# Lab notebook: a nanobody on a nucleotidyltransferase domain

The target is the polymerase beta nucleotidyltransferase domain-containing protein. The surface the binder covers combines a greasy, aromatic helical face with a rim of acidic residues and the exposed edge of a strand. The binder is a nanobody, a single antibody domain that reaches its target mainly through three loops, CDR1 to CDR3. Structures and outcomes alike are computed: each effect comes from how a structure prediction model rates the interface, and no experiment has confirmed any of them.

Target sequence: MELEKLPKSIQDELNIAKEIILTAGAKEIYIFGSIARGDYSDNSDIDLAIIGLEKSKFFHVYGELLEKLRHDIDVIGLDYDNEFSTELKKSGTLIRVA

Starting binder sequence: QVQLVESGGSLVQPGGSLRLSCAASGRTLRKSFWGWFRQAPGKEREFVAAISPKGRSTNYADSAKGRFTLSRDNTKNTVYLQMNSLKPDDTAVYYCAALASRREVSDDEELEYWGQGTQVTVSS

In silico complex, binder last:
């Protein structure tokens, strides 16, 4: 999937999210869900998977995303060793964006 | 306006179990990030557990991992923290917090909500 084909609104919000998340200390950021599958619209949720963000910082990072973005956001820690992250790595579509 | 109310805090013996509840009033927070935090006397508030906005992922502080389980019931607008194998070090005031989606609240409402806290005391 080519990121530059995404609606401008989604591209702009991904750039904002990348800056917030990386500034907080994350190492890697991926998109998943409808955007990663190419099944999206201008109002699609932005589903992000993160590696390297301390769990204690997650609440503040998500709060900043909610203040700055207009799309609904789901954020998960891909390296947090839970059932969802394991299944996502195994069978999901992940596209690295940072 | 959204209000969070914790309940379930109590005095319990080491090794015991408690279930904390946090209910939101005012409106349903289906796409919200929920978290539990705690603060012991003389210590900074620390992260305990959180559930992602769609409820697909839960994360725990190392001190809680394996002993605490966070769950969410969107039909009741409530999150729960099941705490097992409690230790004296778990003694604290436990707070729930929610970060609401802008789409779930009015433009003039805050996005960040905190409960008043519920006391958990673990002692023999």
């Amino acid at each position: 999937m080519e990121l530059e084909k995404l609606p401008k609104s989604i591209q702009d919000e991904l750039n904002i999210a990348k800056e917030i998340i990386l500034t907080a200390g994350a190492k890697e950021i991926y998109i998943f869900g409808s955007i990663a599958r190419g099944d999206y619209s201008d109002n699609s949720d932005i589903d992000l998977a993160i590696i390297g963000l301390e769990k204690s910082k997650f609440f503040h990072v998500y709060g900043e995303l909610l203040e700055k973005l207009r799309h609904d956001i789901d954020v998960i820690g891909l390296d947090y060793d839970n059932e969802f992250s394991t299944e996502l790595k195994k069978s999901g579509t992940l596209i690295r964006v940072a | 306006q959204v209000q969070l109310v914790e309940s379930g805090g109590s005095l319990v013996q080491p090794g015991g179990s408690l279930r904390l509840s946090c209910a939101a009033s005012g409106r349903t927070l289906r796409k919200s990030f929920w978290g539990w935090f705690r603060q012991a006397p003389g210590k900074e508030r620390e992260f305990v557990a959180a559930i992602s906005p769609k409820g697909r992922s839960t994360n725990y502080a190392d001190s809680a991992k394996g002993r605490f389980t966070l769950s969410r019931d969107n039909t009741k607008n409530t999150v729960y923290l099941q705490m097992n194998s409690l230790k004296p070090d778990d003694t604290a005031v436990y707070y729930c917090a929610a970060l609401a989606s802008r789409r779930e609240v009015s433009d003039d409402e805050e996005l960040e909500y905190w409960g008043q806290g519920t006391q958990v005391t673990v002692s023999s």

Residues are numbered sequentially along each chain shown, not by an antibody scheme. On the target, Phe58, Phe59 and Tyr62 form the aromatic patch, with Leu66 and Glu67 further along the helix. Asp45, Asp47, Asp72 and Asp74 supply negative charge, and Val75, Ile76 and Gly77 lie on a strand.

In the starting model, binder Phe33 (CDR1) and Leu99 (CDR3) cover the aromatic patch. Binder Lys31 (CDR1) and Arg103 (CDR3) form salt bridges with target Asp72, while Lys54 and Arg56 (both CDR2) do the same with Asp45, Asp47 and Asp74. Each mutant below is compared with the parent sequence, meaning the best design so far.

## 1. K31G/F33W/K54H/R56I

Relative to the parent sequence, K31G/F33W/K54H/R56I is predicted to weaken the association with the target. The parent sequence is kept. Before the change, Lys31 pairs with target Asp72, Phe33 rests against Phe58, Phe59 and Tyr62, Lys54 pairs with Asp45 and Asp47, and Arg56 pairs with Asp47 and Asp74. The mutant's placement is too uncertain for its new contacts to be read. A likely contributor is the loss of positive charge opposite the target's aspartates, but four mutations arrive together and none can be singled out.

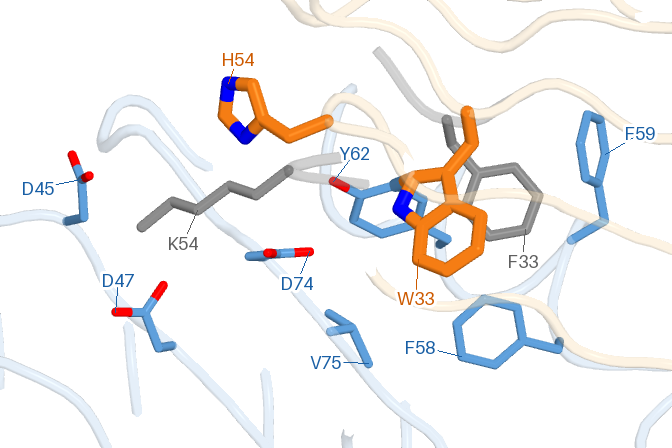
Close-up of F33W and K54H, with the old side chain in gray, the new one in orange and target residues including Asp45, Asp47, Phe58, Phe59 and Tyr62 in blue. Each close-up shows one of several predicted models, with close polar atoms joined by dashes; only those that persist from model to model count as bonds in the text.

## 2. S57Y

The S57Y mutant is compared with the parent sequence, and its predicted binding is judged equivalent. The parent sequence stays. Ser57, in CDR2, touches only target Phe84. Tyr57 reaches further: its side chain hydrogen-bonds to the backbone of Val75 and lies against Val75, Ile76, Asn82 and Phe84. Elsewhere, binder Phe47 loses contact with Ser56 and Lys54 loses its packing against Asp45. The new contacts may simply be offset by these losses.

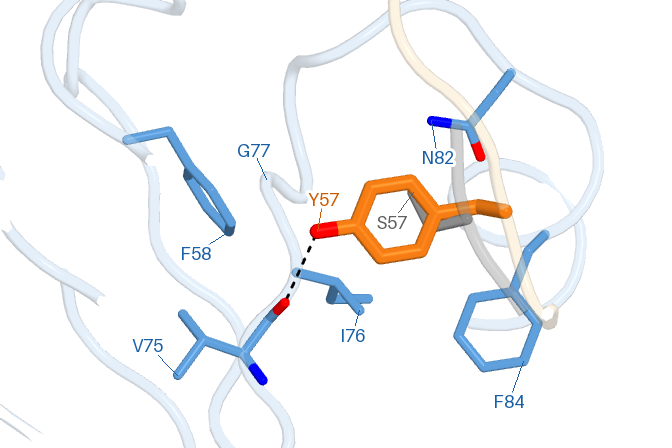
Close-up of S57Y with target residues Phe58, Val75, Ile76, Gly77, Asn82 and Phe84.

## 3. F33K/T58S/A98P/L99V

Here F33K/T58S/A98P/L99V is evaluated, and the resulting binder is predicted to be a far looser one than the parent sequence, which is retained. Phe33 and Leu99 both cover the target's aromatic patch, Leu99 also touching Gly63. Thr58 (CDR2) and Ala98 (CDR3) make only marginal contact, with Asn82 and Phe59 respectively. The mutant has no reliably modelled placement. F33K puts a charged side chain where an aromatic one faced Phe58, Phe59 and Tyr62, which plausibly hurts, though the other three mutations may share the blame.

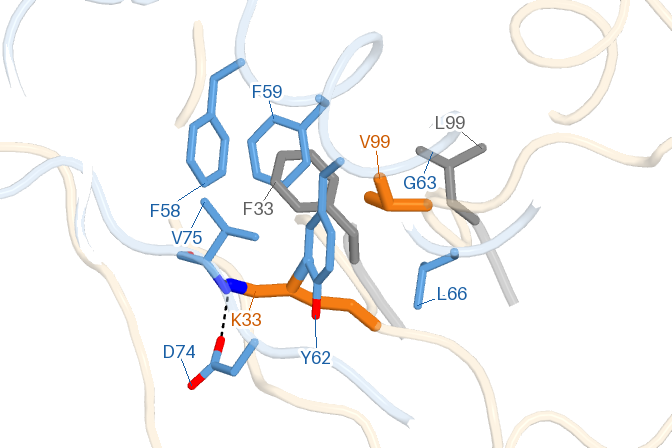
Close-up of F33K and L99V with target residues including Phe58, Phe59, Tyr62, Gly63 and Leu66.

## 4. N59D

Relative to the parent sequence, N59D is predicted to weaken the association with the target, and it is not carried forward. Asn59 sits in CDR2 and rests against target Tyr80. Asp59 is almost the same size but carries a negative charge in place of a neutral amide. Its position against the target is not modelled with confidence, so no replacement contact can be described. The change in charge is the obvious suspect, but the contacts do not show how it acts.

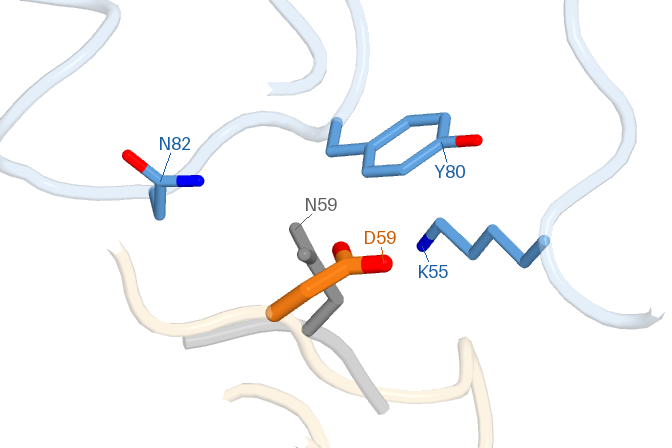
Close-up of N59D with target residues Lys55, Tyr80 and Asn82.

## 5. T58W

The T58W mutant is set against the parent sequence, and its computed binding comes out equivalent. The parent sequence stays. Thr58, in CDR2, only grazes target Asn82. Trp58 lies against Asn82, and its backbone forms a hydrogen bond with that residue. Arg103 also gains contacts, with the backbone of Arg70 and with His71. Against this, Lys54 loses packing on Asp45, Leu111 on Leu66 and Trp114 on Phe59. A larger side chain at this edge seems to redistribute contacts without a net gain.

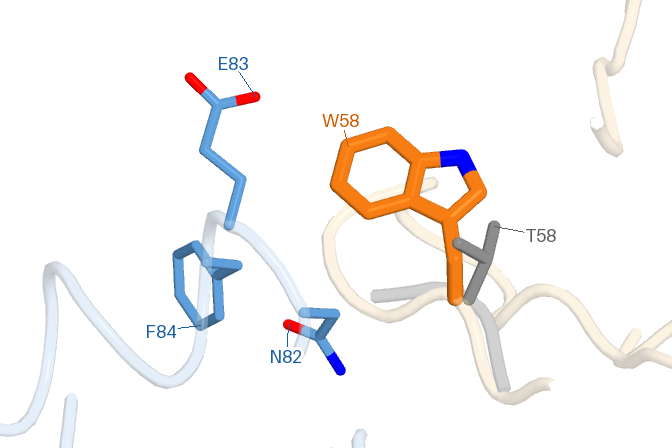
Close-up of T58W with target residues Asn82, Glu83 and Phe84.

## 6. S57F/L99R

Here S57F/L99R is evaluated, and the resulting binder is predicted to be tighter than the parent sequence. Both mutations are carried forward. In CDR2, Phe57 exchanges Ser57's contact with target Phe84 for one with Ile76. In CDR3, Leu99 had covered Phe59, Tyr62 and Gly63; Arg99 keeps Phe59 and Gly63, forms a salt bridge with Glu67 and hydrogen-bonds to the backbone of Gly63. Lys54 loses its salt bridge with Asp47 and its packing on Asp45 and Asp74. The new charge pairing with Glu67 probably helps, but the two mutations are not separated here.

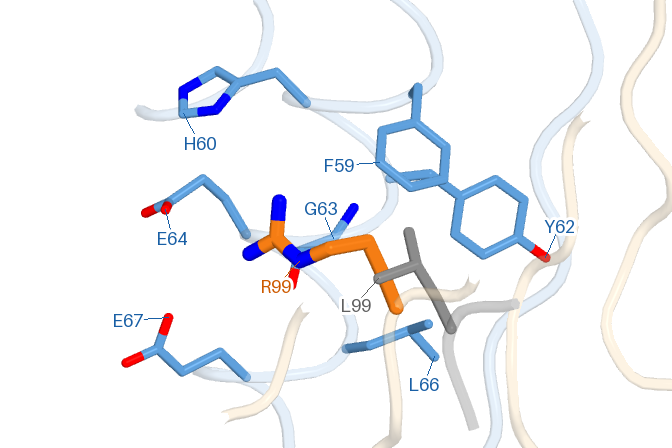
Close-up of L99R with target residues Phe59, His60, Tyr62, Gly63, Glu64, Leu66 and Glu67.

## 7. F33V

Relative to the parent sequence, F33V is predicted to strengthen the association with the target, and it is carried forward. Phe33 rests on target Phe58, Phe59 and Tyr62. Val33, smaller but still hydrophobic, holds Phe59 and Tyr62 and adds Leu66. The contact with Phe58 is taken up by two CDR2 neighbors, Ala50 and Asn59. Arg99 loses its hydrogen bond to the backbone of Gly63. One inference is that a compact hydrophobic side chain suits this spot because it leaves the neighbors room to approach.

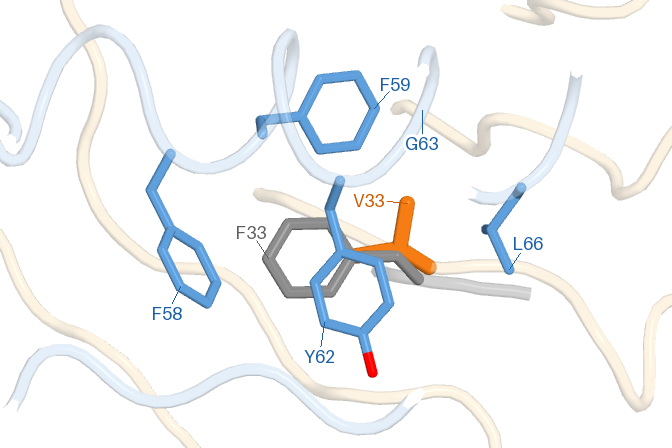
Close-up of F33V with target residues Phe58, Phe59, Tyr62, Gly63 and Leu66.

## 8. A100V

The A100V mutant is compared with the parent sequence, and its predicted binding is judged better. Val100 is carried forward. Position 100 lies in CDR3, and both the old alanine and the new valine come only marginally near target Leu66. The visible changes are elsewhere: Phe57 gains contact with Phe58, Gly77 and Tyr80, while Tyr60 loses its backbone hydrogen bond to Lys55. Nothing that Val100 itself touches explains the gain.

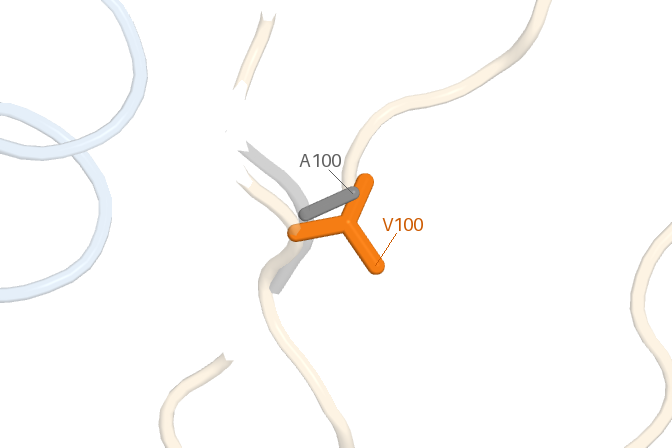
Close-up of A100V; no target residue is close enough to be drawn.

## 9. R30S/V33F/F57S/S101P

Here R30S/V33F/F57S/S101P is evaluated, and the resulting binder is predicted to be far looser than the parent sequence, which is kept. Residue 30 has no lasting contact with the target before or after. Phe33 regains Phe58 but gives up Leu66. Ser57 drops the contacts of Phe57 with Phe58, Gly77, Tyr80 and Asn82, keeps Ile76 and hydrogen-bonds to the backbone of Val75. Pro101 lies against Leu66, which Ser101 scarcely met. Restoring the bulkier Phe33 undoes a change that helped when made alone, so it may contribute; the rest cannot be apportioned.

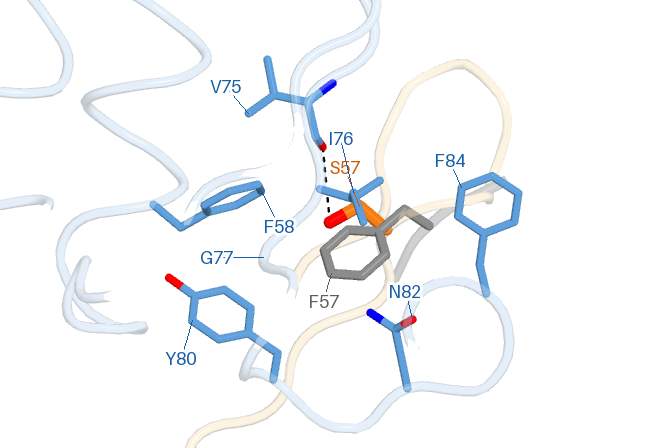
Close-up of F57S with target residues including Phe58, Val75, Ile76, Gly77 and Tyr80.

## 10. W34F

Relative to the parent sequence, W34F is predicted to leave the association with the target unaltered, and the parent sequence stays. Trp34, in CDR1, sits at the margin of the interface and only just meets target Phe59. Phe34 does the same. Both side chains are aromatic and hydrophobic, so the smaller ring probably preserves what little this position offers.

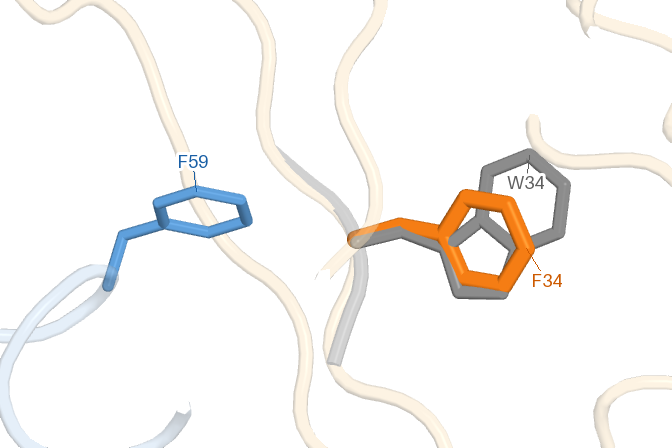
Close-up of W34F with target residue Phe59.

## 11. T28D/W34F/F57S/S101Y

The T28D/W34F/F57S/S101Y mutant is set against the parent sequence, and its computed binding is judged better. All four mutations are carried forward. Residue 28 has no lasting target contact as threonine or aspartate, and Phe34 still only skims Phe59. Ser57 keeps Ile76 and hydrogen-bonds to the backbone of Gly77, but gives up the wider contacts of Phe57. In CDR3, Ser101 scarcely met Leu66; Tyr101 lies against Leu66, Asp72 and Ile73 and hydrogen-bonds to the backbone of Ile73. These new contacts may help, but W34F is the only member of the set tested alone on this parent, where it is neutral. The other three remain unseparated.

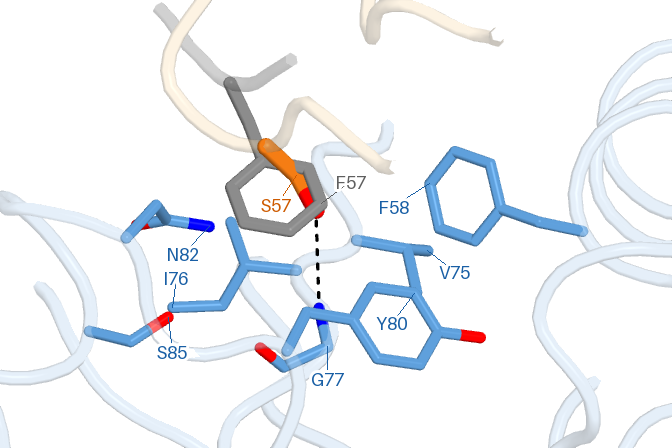
Close-up of F57S with target residues including Phe58, Val75, Ile76, Gly77 and Tyr80.

## 12. E112Y

Here E112Y is evaluated, and the resulting binder is predicted to be looser than the parent sequence, which is retained. Glu112, late in CDR3, just reaches target Phe59. Tyr112 makes fuller contact with that same ring, yet Arg99 loses its hydrogen bond to the backbone of Gly63. The extra aromatic contact apparently does not repay what is lost, which may include the negative charge of Glu112.

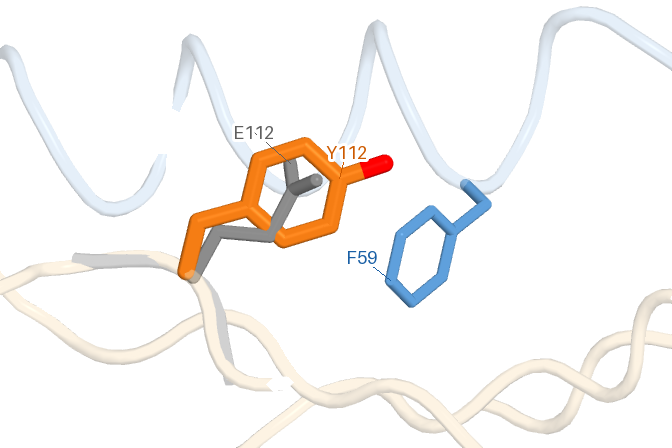
Close-up of E112Y with target residue Phe59.

## 13. V33L/F34M/T58Q/L111F

Relative to the parent sequence, V33L/F34M/T58Q/L111F is predicted to weaken the association with the target by a large margin. The parent sequence stays. Leu33 keeps Phe59 and Tyr62 and adds Leu66. Met34 loses the slight contact with Phe59, and Gln58 trades marginal contacts with Tyr80 and Asn82 for one with Phe59. In CDR3, Phe111 loses the contact Leu111 had with Glu67. The framework also pulls back: Phe37 leaves Phe59, and Phe47 leaves Lys55 and Ser56. This broad loss of packing fits the result, but no single mutation can be held responsible.

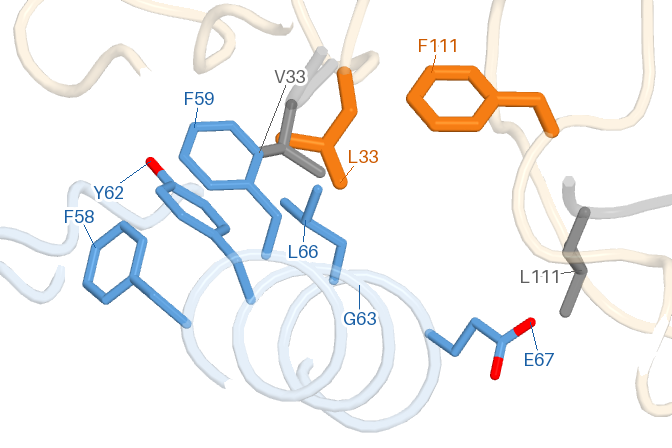
Close-up of V33L and L111F with target residues Phe58, Phe59, Tyr62, Gly63, Leu66 and Glu67.

## 14. A50I

The A50I mutant is compared with the parent sequence, and its predicted binding is judged far worse. The parent sequence is kept. Ala50, in CDR2, lightly brushes target Phe58 and Phe59. Ile50 lies more fully against both, but Ser57 loses its hydrogen bond to the backbone of Gly77. More hydrophobic contact would normally look favorable, so the likeliest inference is that this position has little room for added bulk.

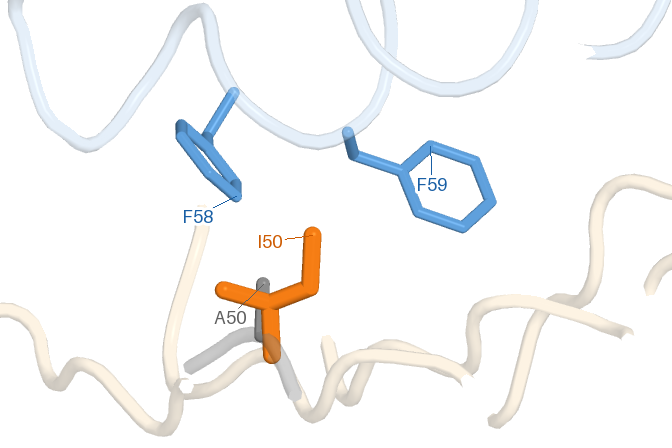
Close-up of A50I with target residues Phe58 and Phe59.

## 15. Y101P

Here Y101P is evaluated, and the resulting binder is predicted to be as tight as the parent sequence, which stays in place. Tyr101 touches target Leu66, Asp72 and Ile73 and hydrogen-bonds to the backbone of Ile73. Pro101 retains only Leu66, while Val33 gains contact with that same residue. The tyrosine's additional contacts therefore look dispensable in the model, perhaps because the hydrophobic contact with Leu66 survives.

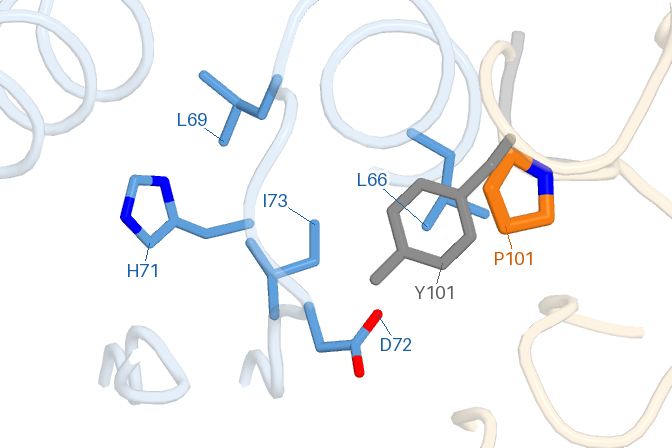
Close-up of Y101P with target residues Leu66, Leu69, His71, Asp72 and Ile73.

## 16. N59Y

Relative to the parent sequence, N59Y is predicted to weaken the association with the target. Asn59 is kept. It rests against target Lys55 and Tyr80. Tyr59 holds Tyr80, exchanges Lys55 for Phe58 and hydrogen-bonds to the backbones of Val75 and Gly77. Ser57 meanwhile loses its own hydrogen bond to Gly77. On paper the tyrosine gains more than it loses, so the contacts do not account for the weaker prediction.

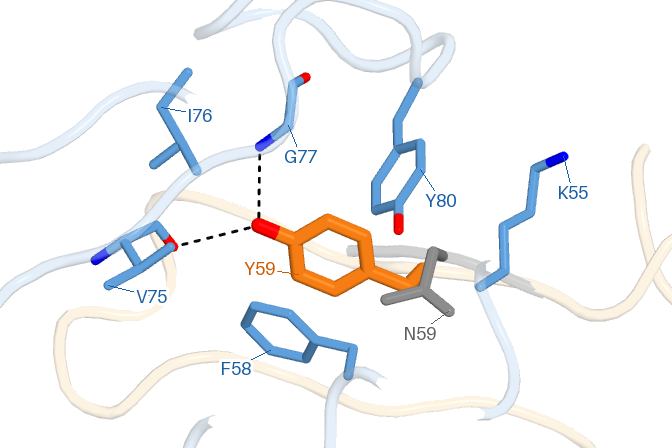
Close-up of N59Y with target residues Lys55, Phe58, Val75, Ile76, Gly77 and Tyr80.

## 17. S32D/S52I/S57Q/E112S

The S32D/S52I/S57Q/E112S mutant is set against the parent sequence, and its computed binding is judged far worse. None of the mutations is carried forward. Residue 32 lacks a lasting target contact either way. Ile52 keeps Tyr62 and adds Phe58; Gln57 keeps Ile76 and the backbone of Gly77 and adds Gly77, Tyr80 and Asn82. Ser112 loses the faint contact with Phe59. Arg56 loses its salt bridge with Asp47, and Asn59 its contact with Lys55. The lost charge pairing may matter, but the four mutations cannot be disentangled.

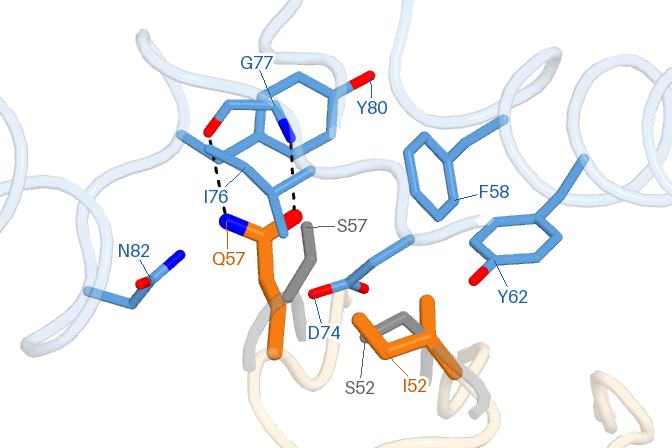
Close-up of S57Q and S52I with target residues including Phe58, Tyr62, Ile76, Gly77 and Tyr80.

## 18. A50R/R56S/S57Y/R99T

Here A50R/R56S/S57Y/R99T is evaluated, and the resulting binder is predicted to be far looser than the parent sequence, which is retained. Arg56 pairs with target Asp47 and Asp74, and Arg99 pairs with Glu67 while hydrogen-bonding to the backbone of Gly63. Ala50 lightly meets Phe58 and Phe59, and Ser57 bonds to the backbone of Gly77. The mutant's contacts cannot be read with confidence. Removing two arginines that face acidic residues is a plausible cause, alongside the bulk of Arg50, but their shares are unknown.

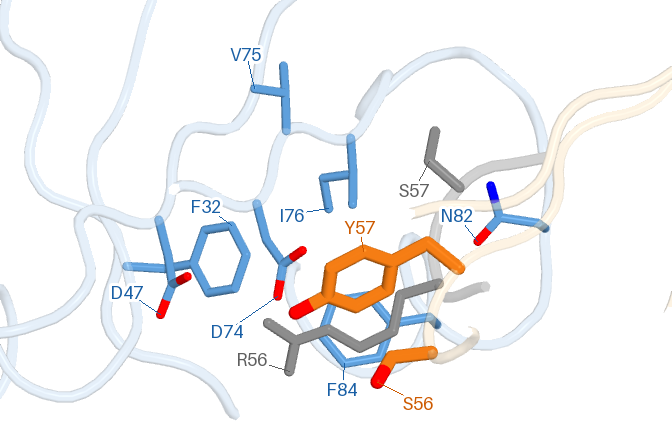
Close-up of S57Y and R56S with target residues including Asp47, Asp74, Val75, Ile76 and Phe84.

## 19. K31R/K54V/A98S/R99K

Relative to the parent sequence, K31R/K54V/A98S/R99K is predicted to weaken the association with the target by a large margin. The parent sequence stands. Arg31 preserves the salt bridge with Asp72, and Ser98 still only grazes Phe59. Val54 gives up the salt bridge of Lys54 with Asp45 and lies against Asp74 instead. Lys99 keeps Phe59 and Gly63 and hydrogen-bonds to His60, but loses the salt bridge with Glu67 and the bond to the Gly63 backbone. Lost charge pairing at positions 54 and 99 is a reasonable inference, not an isolated cause.

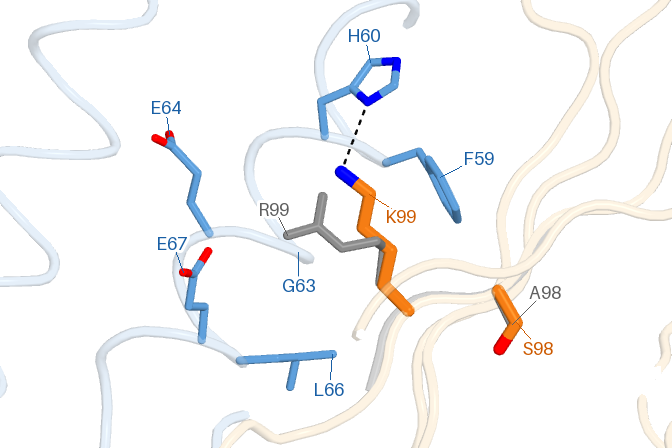
Close-up of R99K and A98S with target residues Phe59, His60, Gly63, Glu64, Leu66 and Glu67.

## The best design

The best design is the T28D/W34F/F57S/S101Y mutant, which also carries F33V, L99R and A100V from earlier rounds. Position 57 is back to its original serine. It is predicted to bind far better than the starting binder, and its modelled interface is confident.

Final binder sequence: QVQLVESGGSLVQPGGSLRLSCAASGRDLRKSVFGWFRQAPGKEREFVAAISPKGRSTNYADSAKGRFTLSRDNTKNTVYLQMNSLKPDDTAVYYCAARVYRREVSDDEELEYWGQGTQVTVSS

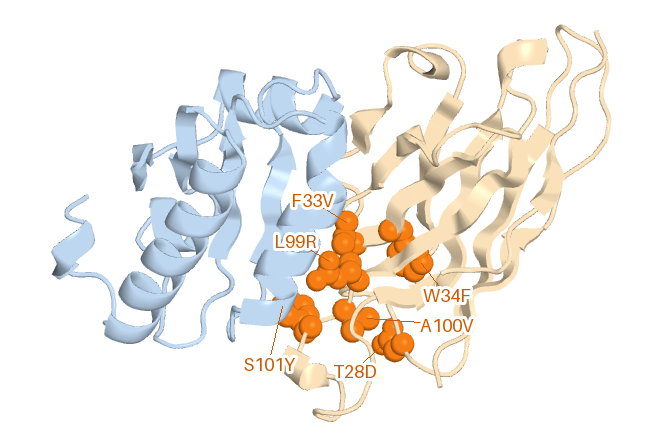
The whole final complex, with the target in pale blue, the binder in pale orange and the side chains that differ from the start as orange spheres.

## What this target wants from a binder

The predictions favor a compact hydrophobic center surrounded by positive charge. At position 33, facing target Phe59 and Tyr62, valine outperforms phenylalanine in a direct test; lysine, tryptophan and leucine appear only in losing combinations. Nearby, Ala50 should stay small: isoleucine alone is costly, and arginine fails in company.

Around that center, the model favors basic side chains opposite acidic ones: Lys31 and Arg103 toward Asp72, Lys54 toward Asp45, Arg56 toward Asp47 and Asp74, and Arg99 toward Glu67. Replacing Arg56 or Arg99 coincides with weaker predictions each time, but always alongside other mutations, so the support is consistent rather than conclusive. Lys54 can lose some contacts in a design that still improves.

Asn59 is best left alone, since aspartate and tyrosine each weaken the prediction by themselves. Glu112 is also worth keeping over tyrosine. Other positions are more forgiving: Trp34 can become phenylalanine, Thr58 can become tryptophan, and Tyr101 can become proline without a predicted change. Position 57 accepts serine or tyrosine equally in the starting design, and its other results depend on their companions. Val100 helps for reasons the contacts do not reveal, and Asp28 has never been tested alone.

The main things to avoid are added bulk at position 50, lost positive charge facing the acidic rim, and the assumption that more contacts mean tighter binding. Ile50, Tyr59 and Tyr112 all gain contacts with the target, and all are predicted to bind less well.